# A minibinder on the helical face of a pentatricopeptide repeat protein

A methionine offers its long, flexible side chain from a largely hydrophobic helical face of the target, a pentatricopeptide repeat-containing protein from Pentapetalae. A 92-residue minibinder was modelled against this face. Every structure here, and every gain, loss or lack of change, was estimated by computer rather than measured.

Target sequence: MAKQLNMESNMMFVGTALTDMYAKSGDIESSKEVFNRMPEKNEISWTVMIQGLAENGFAEESLLLFEEMQKTSTVAPNELMLLSVLFACSHTGLINEGLEYFNSVEGVYGIKPKGRHYTCVVDNAVSIRTPF

Starting binder: DNVMREWLEIIKKGVKKKIKKYKDDPEFKEVVELLKEELVLIDKIKDSPEAVAKVLLIFIEVFKNAKNNPEIAVKLLKKLEKFVEKEIKKQQ

Structure prediction before any mutation:
Amino acid sequence: MAKQLNMESNMMFVGTALTDMYAKSGDIESSKEVFNRMPEKNEISWTVMIQGLAENGFAEESLLLFEEMQKTSTVAPNELMLLSVLFACSHTGLINEGLEYFNSVEGVYGIKPKGRHYTCVVDNAVSIRTPF
Amino acid sequence: DNVMREWLEIIKKGVKKKIKKYKDDPEFKEVVELLKEELVLIDKIKDSPEAVAKVLLIFIEVFKNAKNNPEIAVKLLKKLEKFVEKEIKKQQ
Repeated sequence: MAKQLNMESNMMFVGTALTDMYAKSGDIESSKEVFNRMPEKNEISWTVMIQGLAENGFAEESLLLFEEMQKTSTVAPNELMLLSVLFACSHTGLINEGLEYFNSVEGVYGIKPKGRHYTCVVDNAVSIRTPF
Repeated sequence: DNVMREWLEIIKKGVKKKIKKYKDDPEFKEVVELLKEELVLIDKIKDSPEAVAKVLLIFIEVFKNAKNNPEIAVKLLKKLEKFVEKEIKKQQ
């Protein structure tokens, strides 16, 4: 029993560390391969993969993974996930989706918006010179 | 555990890429030699989930902390080599 629990903790820790290492080195394919083969995922595992996808330019995959987490796990969104999602929206032109996530940060997820969430939304609106 | 062995194979692919990248760089000559030795030694580790997890954690430390600096990489790779050799002896 104790030996089995230590192995599960080691696998989650090692898998999360590998996922993060590959994502930060720009090797998103290896990062995804490690993540997808993790037998169990916790808040940190989900956070590093969602963030890694967004920061490496895979914004739609990041958003889809965020939705998958909410459907398939008990992990609640956190500040870093929401920042990653807002970042992903701003860089892919998913402006309405980004505004919906921003407006729901406090009301749906219980996370008070911070300056960096607001800055991400404003920078997106400013950098996109829309004719509308 | 089969999952951790699969992860080790992913790392080995990355190690092979680094060997090819630096094979003609004299600043990385010792790094390349150590990487080649580590590939051989890692294949000798039996499927002990604990041993494989420790090897993976040390490899992560090397990847993160070497930062393409050959002096740091040599120090960390020598640490990995000593650990892997120790684990091989424990399994015999």

Binder helices 1 and 3 formed the starting interface. On helix 1, W7 lay against target M11, V14, G15, L18, V34 and M38. On helix 3, I60, F63 and K64 gathered around the methionine, target M21. All mutations were in the binder, and each variant was built on and compared with the baseline, the best design up to that point.

## Along helix 3

E50->K + L56->M reduced predicted binding. Binder E50 had only grazed target K3 and M7, while L56 had rested on target V14. The variant could not be docked with confidence, so its contacts were unknown. A lysine near target K3 might be repelled, and methionine is more flexible than leucine, but neither effect was isolated.

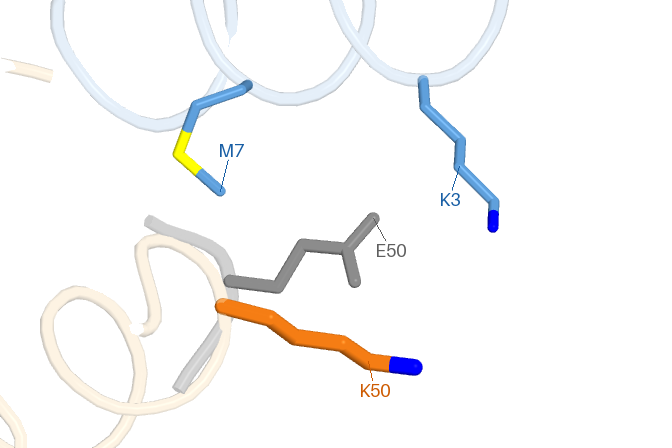
E50->K near target K3 and M7, with the old side chain gray, the new one orange and target residues blue, as in all close-ups. Only one of the repeated predictions is pictured each time, with dashes for its possible hydrogen bonds; the text counts only contacts that most of the models share.

With E50->N + A53->F, predicted binding was essentially unchanged. Binder N50 kept no stable contact, whereas F53 packed against target N10 and V14, which the alanine had only brushed. Elsewhere, binder E6 leaned on target R37 and K13 formed a salt bridge with target E33. The extra contacts brought no net benefit, and the starting design remained the baseline.

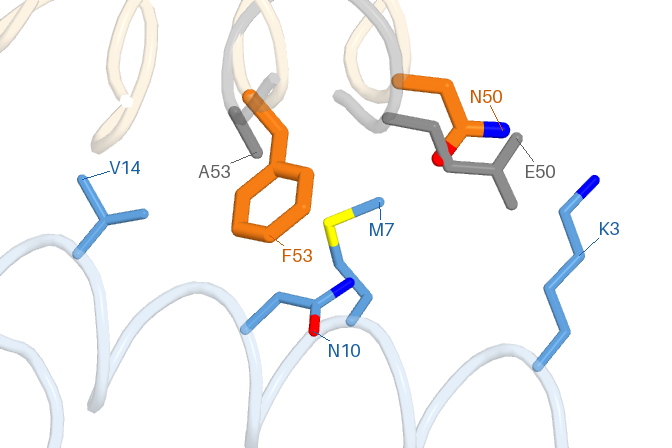
A53->F and E50->N with target K3, M7, N10 and V14.

F63->I + K64->R underperformed in silico. Binder F63 and K64 had both lain against target M21, and K64 had also paired with target D20. No reliable pose emerged. Isoleucine branches close to the backbone and may have reached the methionine poorly, though the arginine could also have contributed.

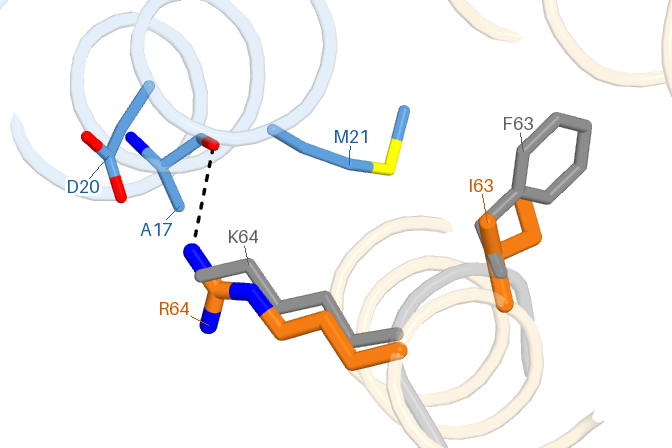
K64->R and F63->I with target A17, D20 and M21.

## Across both contact helices

The predicted effect of M4->Q + E6->D was negative. On helix 1, M4 had packed against target N10 and M11, and E6 had made a salt bridge with target R37. The model no longer settled on a binding mode. Glutamine is a more polar neighbour for a methionine, and aspartate keeps the charge but shortens its reach, so either mutation could have been responsible.

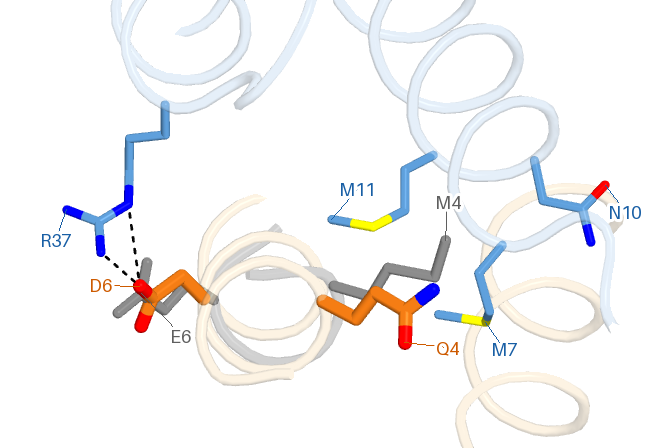
M4->Q and E6->D with target M7, N10, M11 and R37.

E50->D + L56->V was expected to hurt binding. Both mutations shortened helix 3 side chains, one barely involved with the target and the other resting on target V14. The resulting pose was uncertain. Valine may have fallen short of that surface, and both new residues favor helices less than those they replaced.

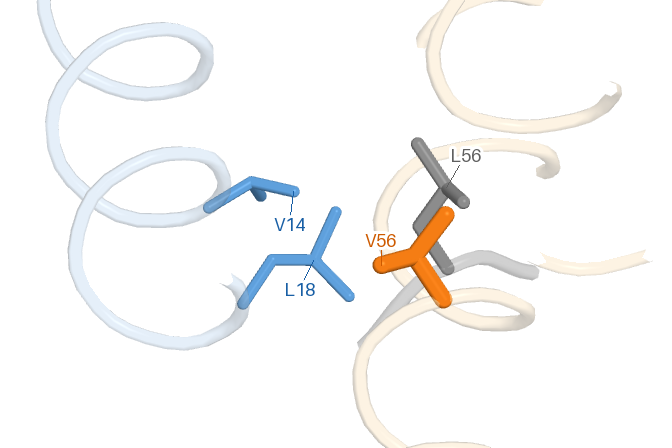
L56->V with target V14 and L18.

Predicted binding fell with E50->L + F63->Y, and the complex could not be modelled confidently. Leucine removed a charge near target K3, while tyrosine added a hydroxyl to the ring that had covered target M21. A hydroxyl can be costly if buried without a partner, but the old contacts did not show which mutation mattered.

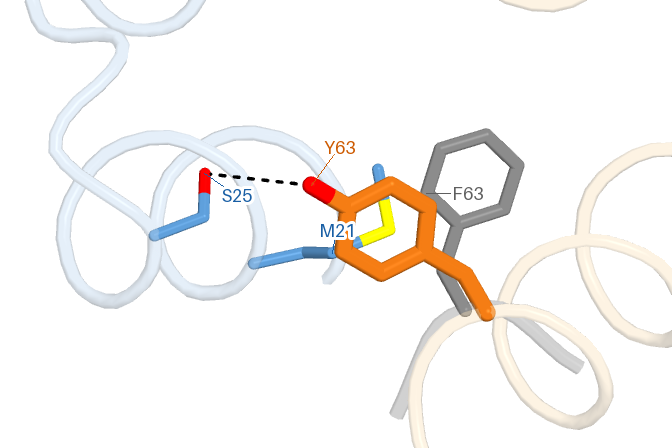
F63->Y with target M21 and S25.

For P49->R + L56->P, the predicted effect was negative. Binder P49 had touched target M7 from the start of helix 3, where proline fits well. At position 56, within the helix, proline would remove a backbone hydrogen bond along with the leucine that met target V14. That plausibly explained the lack of a dependable pose, although the arginine was not tested alone.

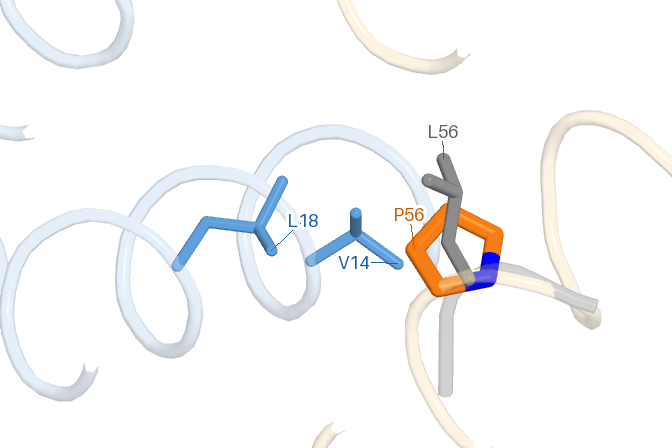
L56->P with target V14 and L18.

V3->E + I11->V underperformed the baseline in silico. These helix 1 residues had packed against target M11 and L18, respectively, and the variant's placement was unresolved. Glutamate put a charge where a hydrophobic side chain had met a methionine, a possible mismatch, while valine removed just one carbon from position 11.

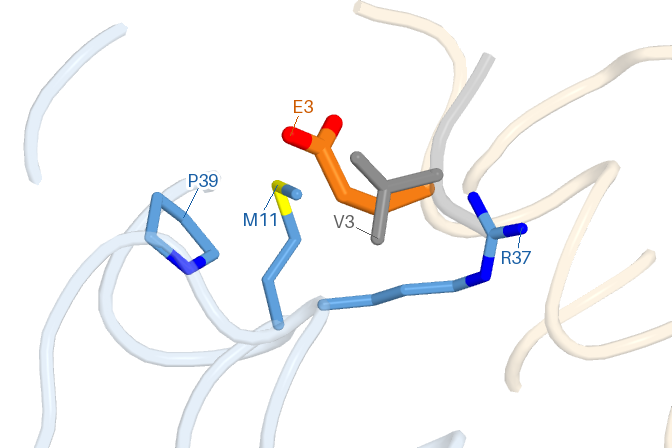
V3->E with target M11, R37 and P39.

## The ends of helix 3 and their neighbours

P49->Q left predicted binding about where it was. Glutamine lay against target M7 as the proline had, suggesting that this peripheral contact did not require the ring. The mutation was not kept.

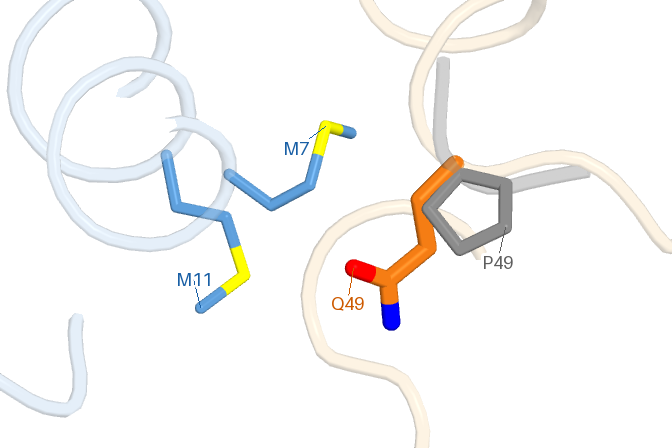
P49->Q with target M7 and M11.

D1->P + K64->R had a neutral predicted effect. Binder position 1, in a loop, made no lasting contact in either form. R64 only skimmed target A17 and D20, giving up the lysine's salt bridge and its packing on target M21, while binder E6 gained packing on target R37. The lost salt bridge therefore seemed dispensable, and F63->I became the likelier cause of the earlier drop with F63->I + K64->R. The baseline stayed as it was.

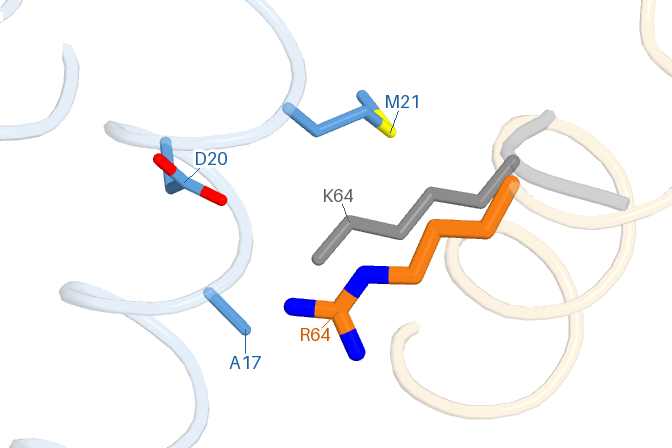
K64->R with target A17, D20 and M21.

E50->F + I58->Y was expected to hurt. Binder E50 had only fringe contacts and I58 had no persistent ones, yet the variant gave no trustworthy pose. Lost contacts did not explain this result, though the larger rings may have crowded the interface or the binder's own fold.

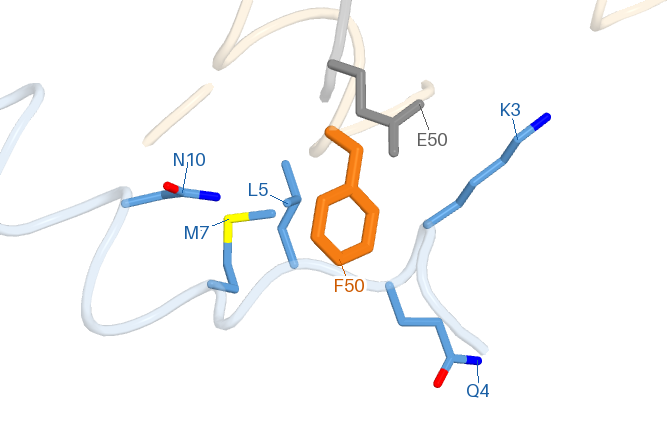
E50->F with target K3, Q4, L5, M7 and N10.

K13->R + F63->R improved predicted binding and became the baseline. On helix 1, K13 had lacked a steady partner, whereas R13 formed a salt bridge with target E33. R63 still packed on target M21, as arginine's long aliphatic stem allows, and binder V3 gained contact with target R37. The new ion pair may have helped, but the credit could not be divided between the mutations.

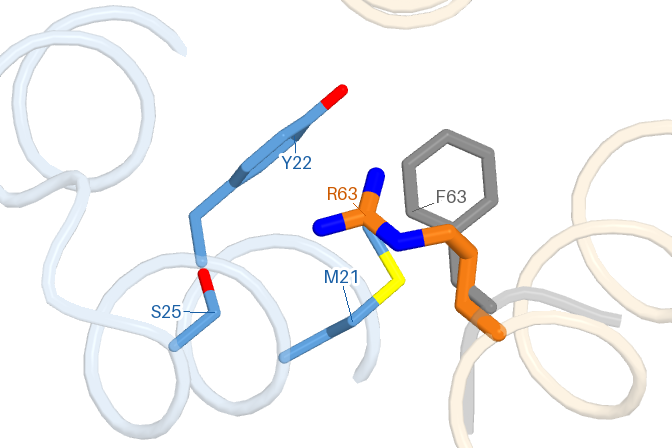
F63->R with target M21, Y22 and S25.

## The hydrophobic face of helix 1

W7->M + I60->F sharply reduced predicted binding and left no credible pose. Binder W7 had covered the patch from target M11 to M38 and, in this baseline, hydrogen-bonded to the backbone of target V34. Methionine could supply neither the broad ring nor its NH donor. Meanwhile, phenylalanine may have been too bulky where I60 had fitted against target A17, L18 and M21.

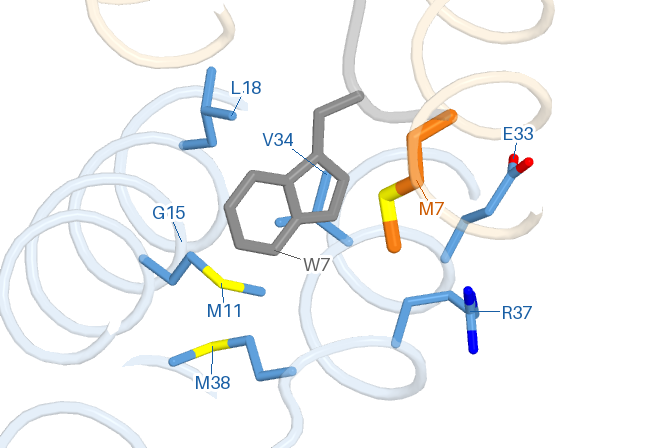
W7->M, laid onto the earlier design's pose, with target M11, G15, L18, E33, V34, R37 and M38.

The predicted effect of V3->Q + I10->N was strongly negative. Binder V3 had contacted target M11 and R37, and I10 had nestled against target Y22, E33 and V34. No convincing complex was obtained. Both mutations put polar amides in place of hydrocarbon, which probably suited these packing sites poorly.

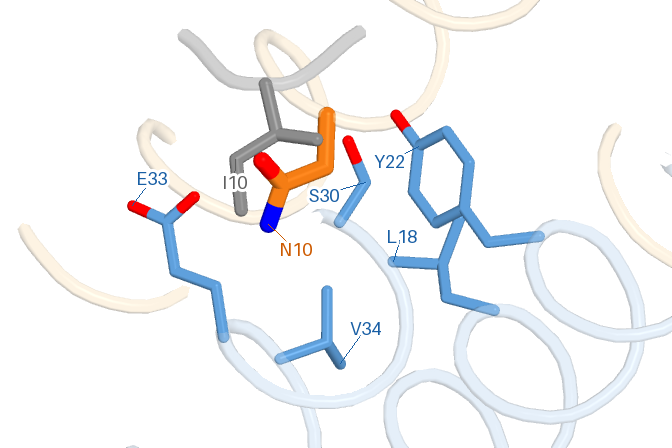
I10->N with target L18, Y22, S30, E33 and V34.

I11->A far outperformed the baseline in silico and was carried forward. In that baseline, binder I11 had only grazed target L18 and Y22, and the alanine kept just a light touch on Y22. New packing appeared elsewhere, between binder M4 and target V14 and between binder L56 and target L18. Removing bulk may have let both helices seat better, and alanine also favors helix formation. In hindsight, V3->E looked the more suspect half of V3->E + I11->V.

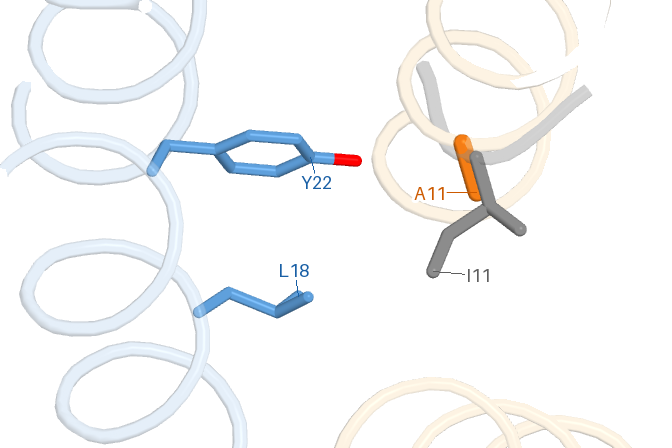
I11->A with target L18 and Y22.

## Around binder positions 59 to 64

Predicted binding improved with F59->A + I60->V, which became the baseline. Binder F59 had packed on target M21, a contact that alanine gave up, while V60 retained the isoleucine's contacts with target A17, L18 and M21. The pose shifted. Binder K18 and Y22 now packed against F132, the target's terminal residue, and K18 also hydrogen-bonded to its backbone. Contacts of binder I10 with target S30 and of binder L56 with target L18 were lost. Together, the smaller side chains may have made room for the target's tail.

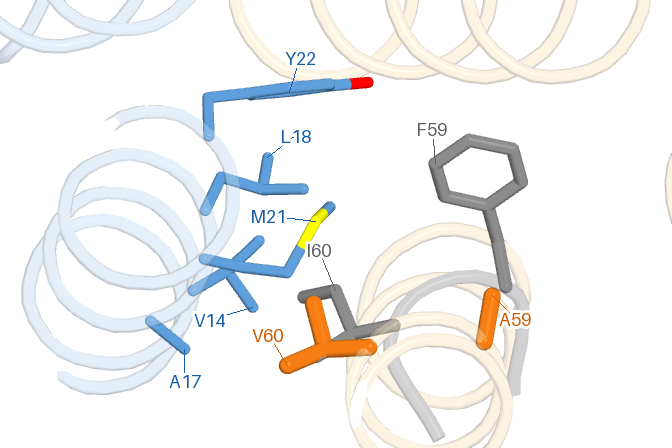
I60->V and F59->A with target V14, A17, L18, M21 and Y22.

E61->L was expected to hurt binding severely. Binder E61 had only just reached target R129, yet without it the model found no secure pose. So slight a contact did not fully explain the drop. The glutamate may have offered longer-range attraction, offsetting the positive charge of binder K64 nearby.

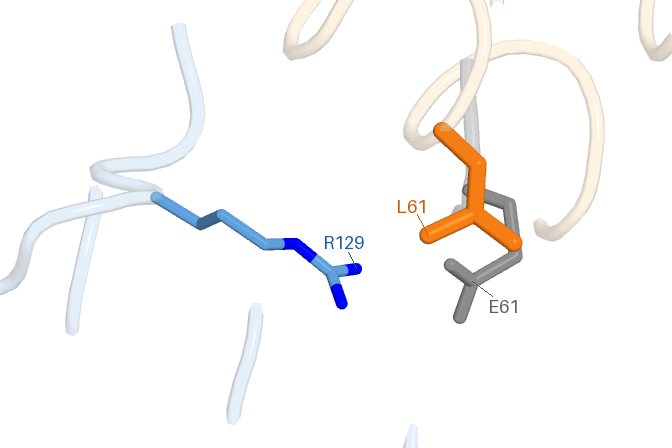
E61->L, laid onto the earlier design's pose, with target R129.

G14->D + K64->R fell far below the baseline in silico, with the binding mode left undetermined. Binder G14, on helix 1, had no regular target contact, while K64 now packed on target P131 and sat close to the like charge of target R129. Aspartate may have added bulk and charge where there was little room. Arginine had been tolerated at position 64 earlier, but in a different pose, so neither mutation could be cleared.

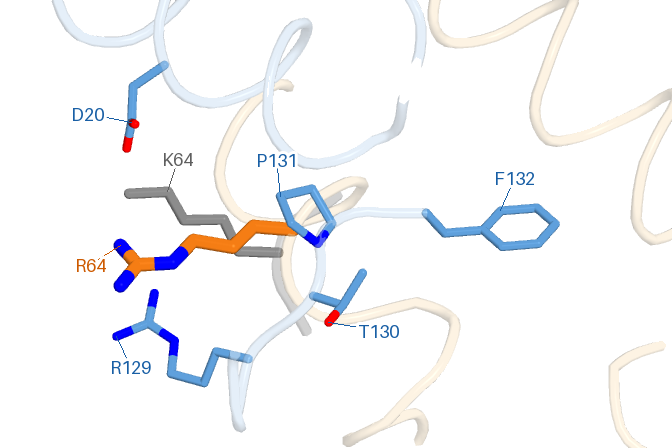
K64->R, laid onto the earlier design's pose, with target D20, R129, T130, P131 and F132.

## The assembled interface

The best design carried I11->A + K13->R + F59->A + I60->V + F63->R. Its predicted binding was far better than that of the start, and its interface was modelled with confidence.

Final binder: DNVMREWLEIAKRGVKKKIKKYKDDPEFKEVVELLKEELVLIDKIKDSPEAVAKVLLIAVEVRKNAKNNPEIAVKLLKKLEKFVEKEIKKQQ

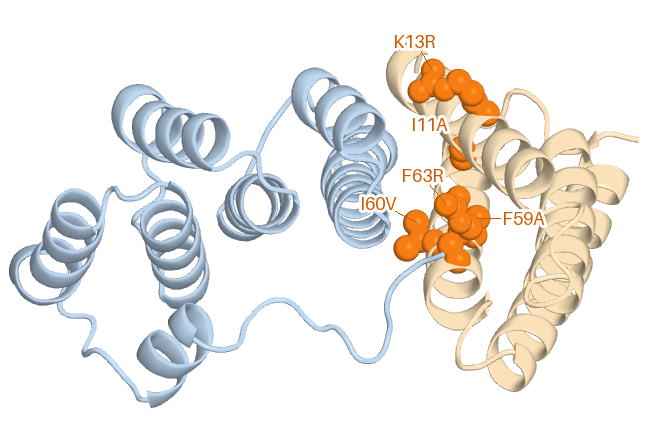
The whole final complex, with the target pale blue, the binder pale orange and side chains that differ from the start as orange spheres.

The predictions favored a hydrophobic centre, with binder W7 spread over target M11, V14, G15, L18, V34 and M38. Nonpolar V3, M4, I10, L56 and L57 supported it, and a compact V60 met target A17, L18 and M21. At the rim, they favored long charged side chains, with binder E6 facing target R37, R13 facing target E33 and S30, and E61 near target R129.

They also favored leaving room, with alanine at binder positions 11 and 59. In the final model, target F132 was surrounded by binder K18, Y22, F28, V31, L35 and K67, while binder R63 hydrogen-bonded to its backbone and packed on target M21.

The clearest thing to avoid was leucine in place of binder E61. On the weaker evidence of paired mutations, the predictions also argued against replacing W7 or L56, adding bulk at position 60, putting polar residues at positions 3, 4 or 10, and placing aspartate at position 14.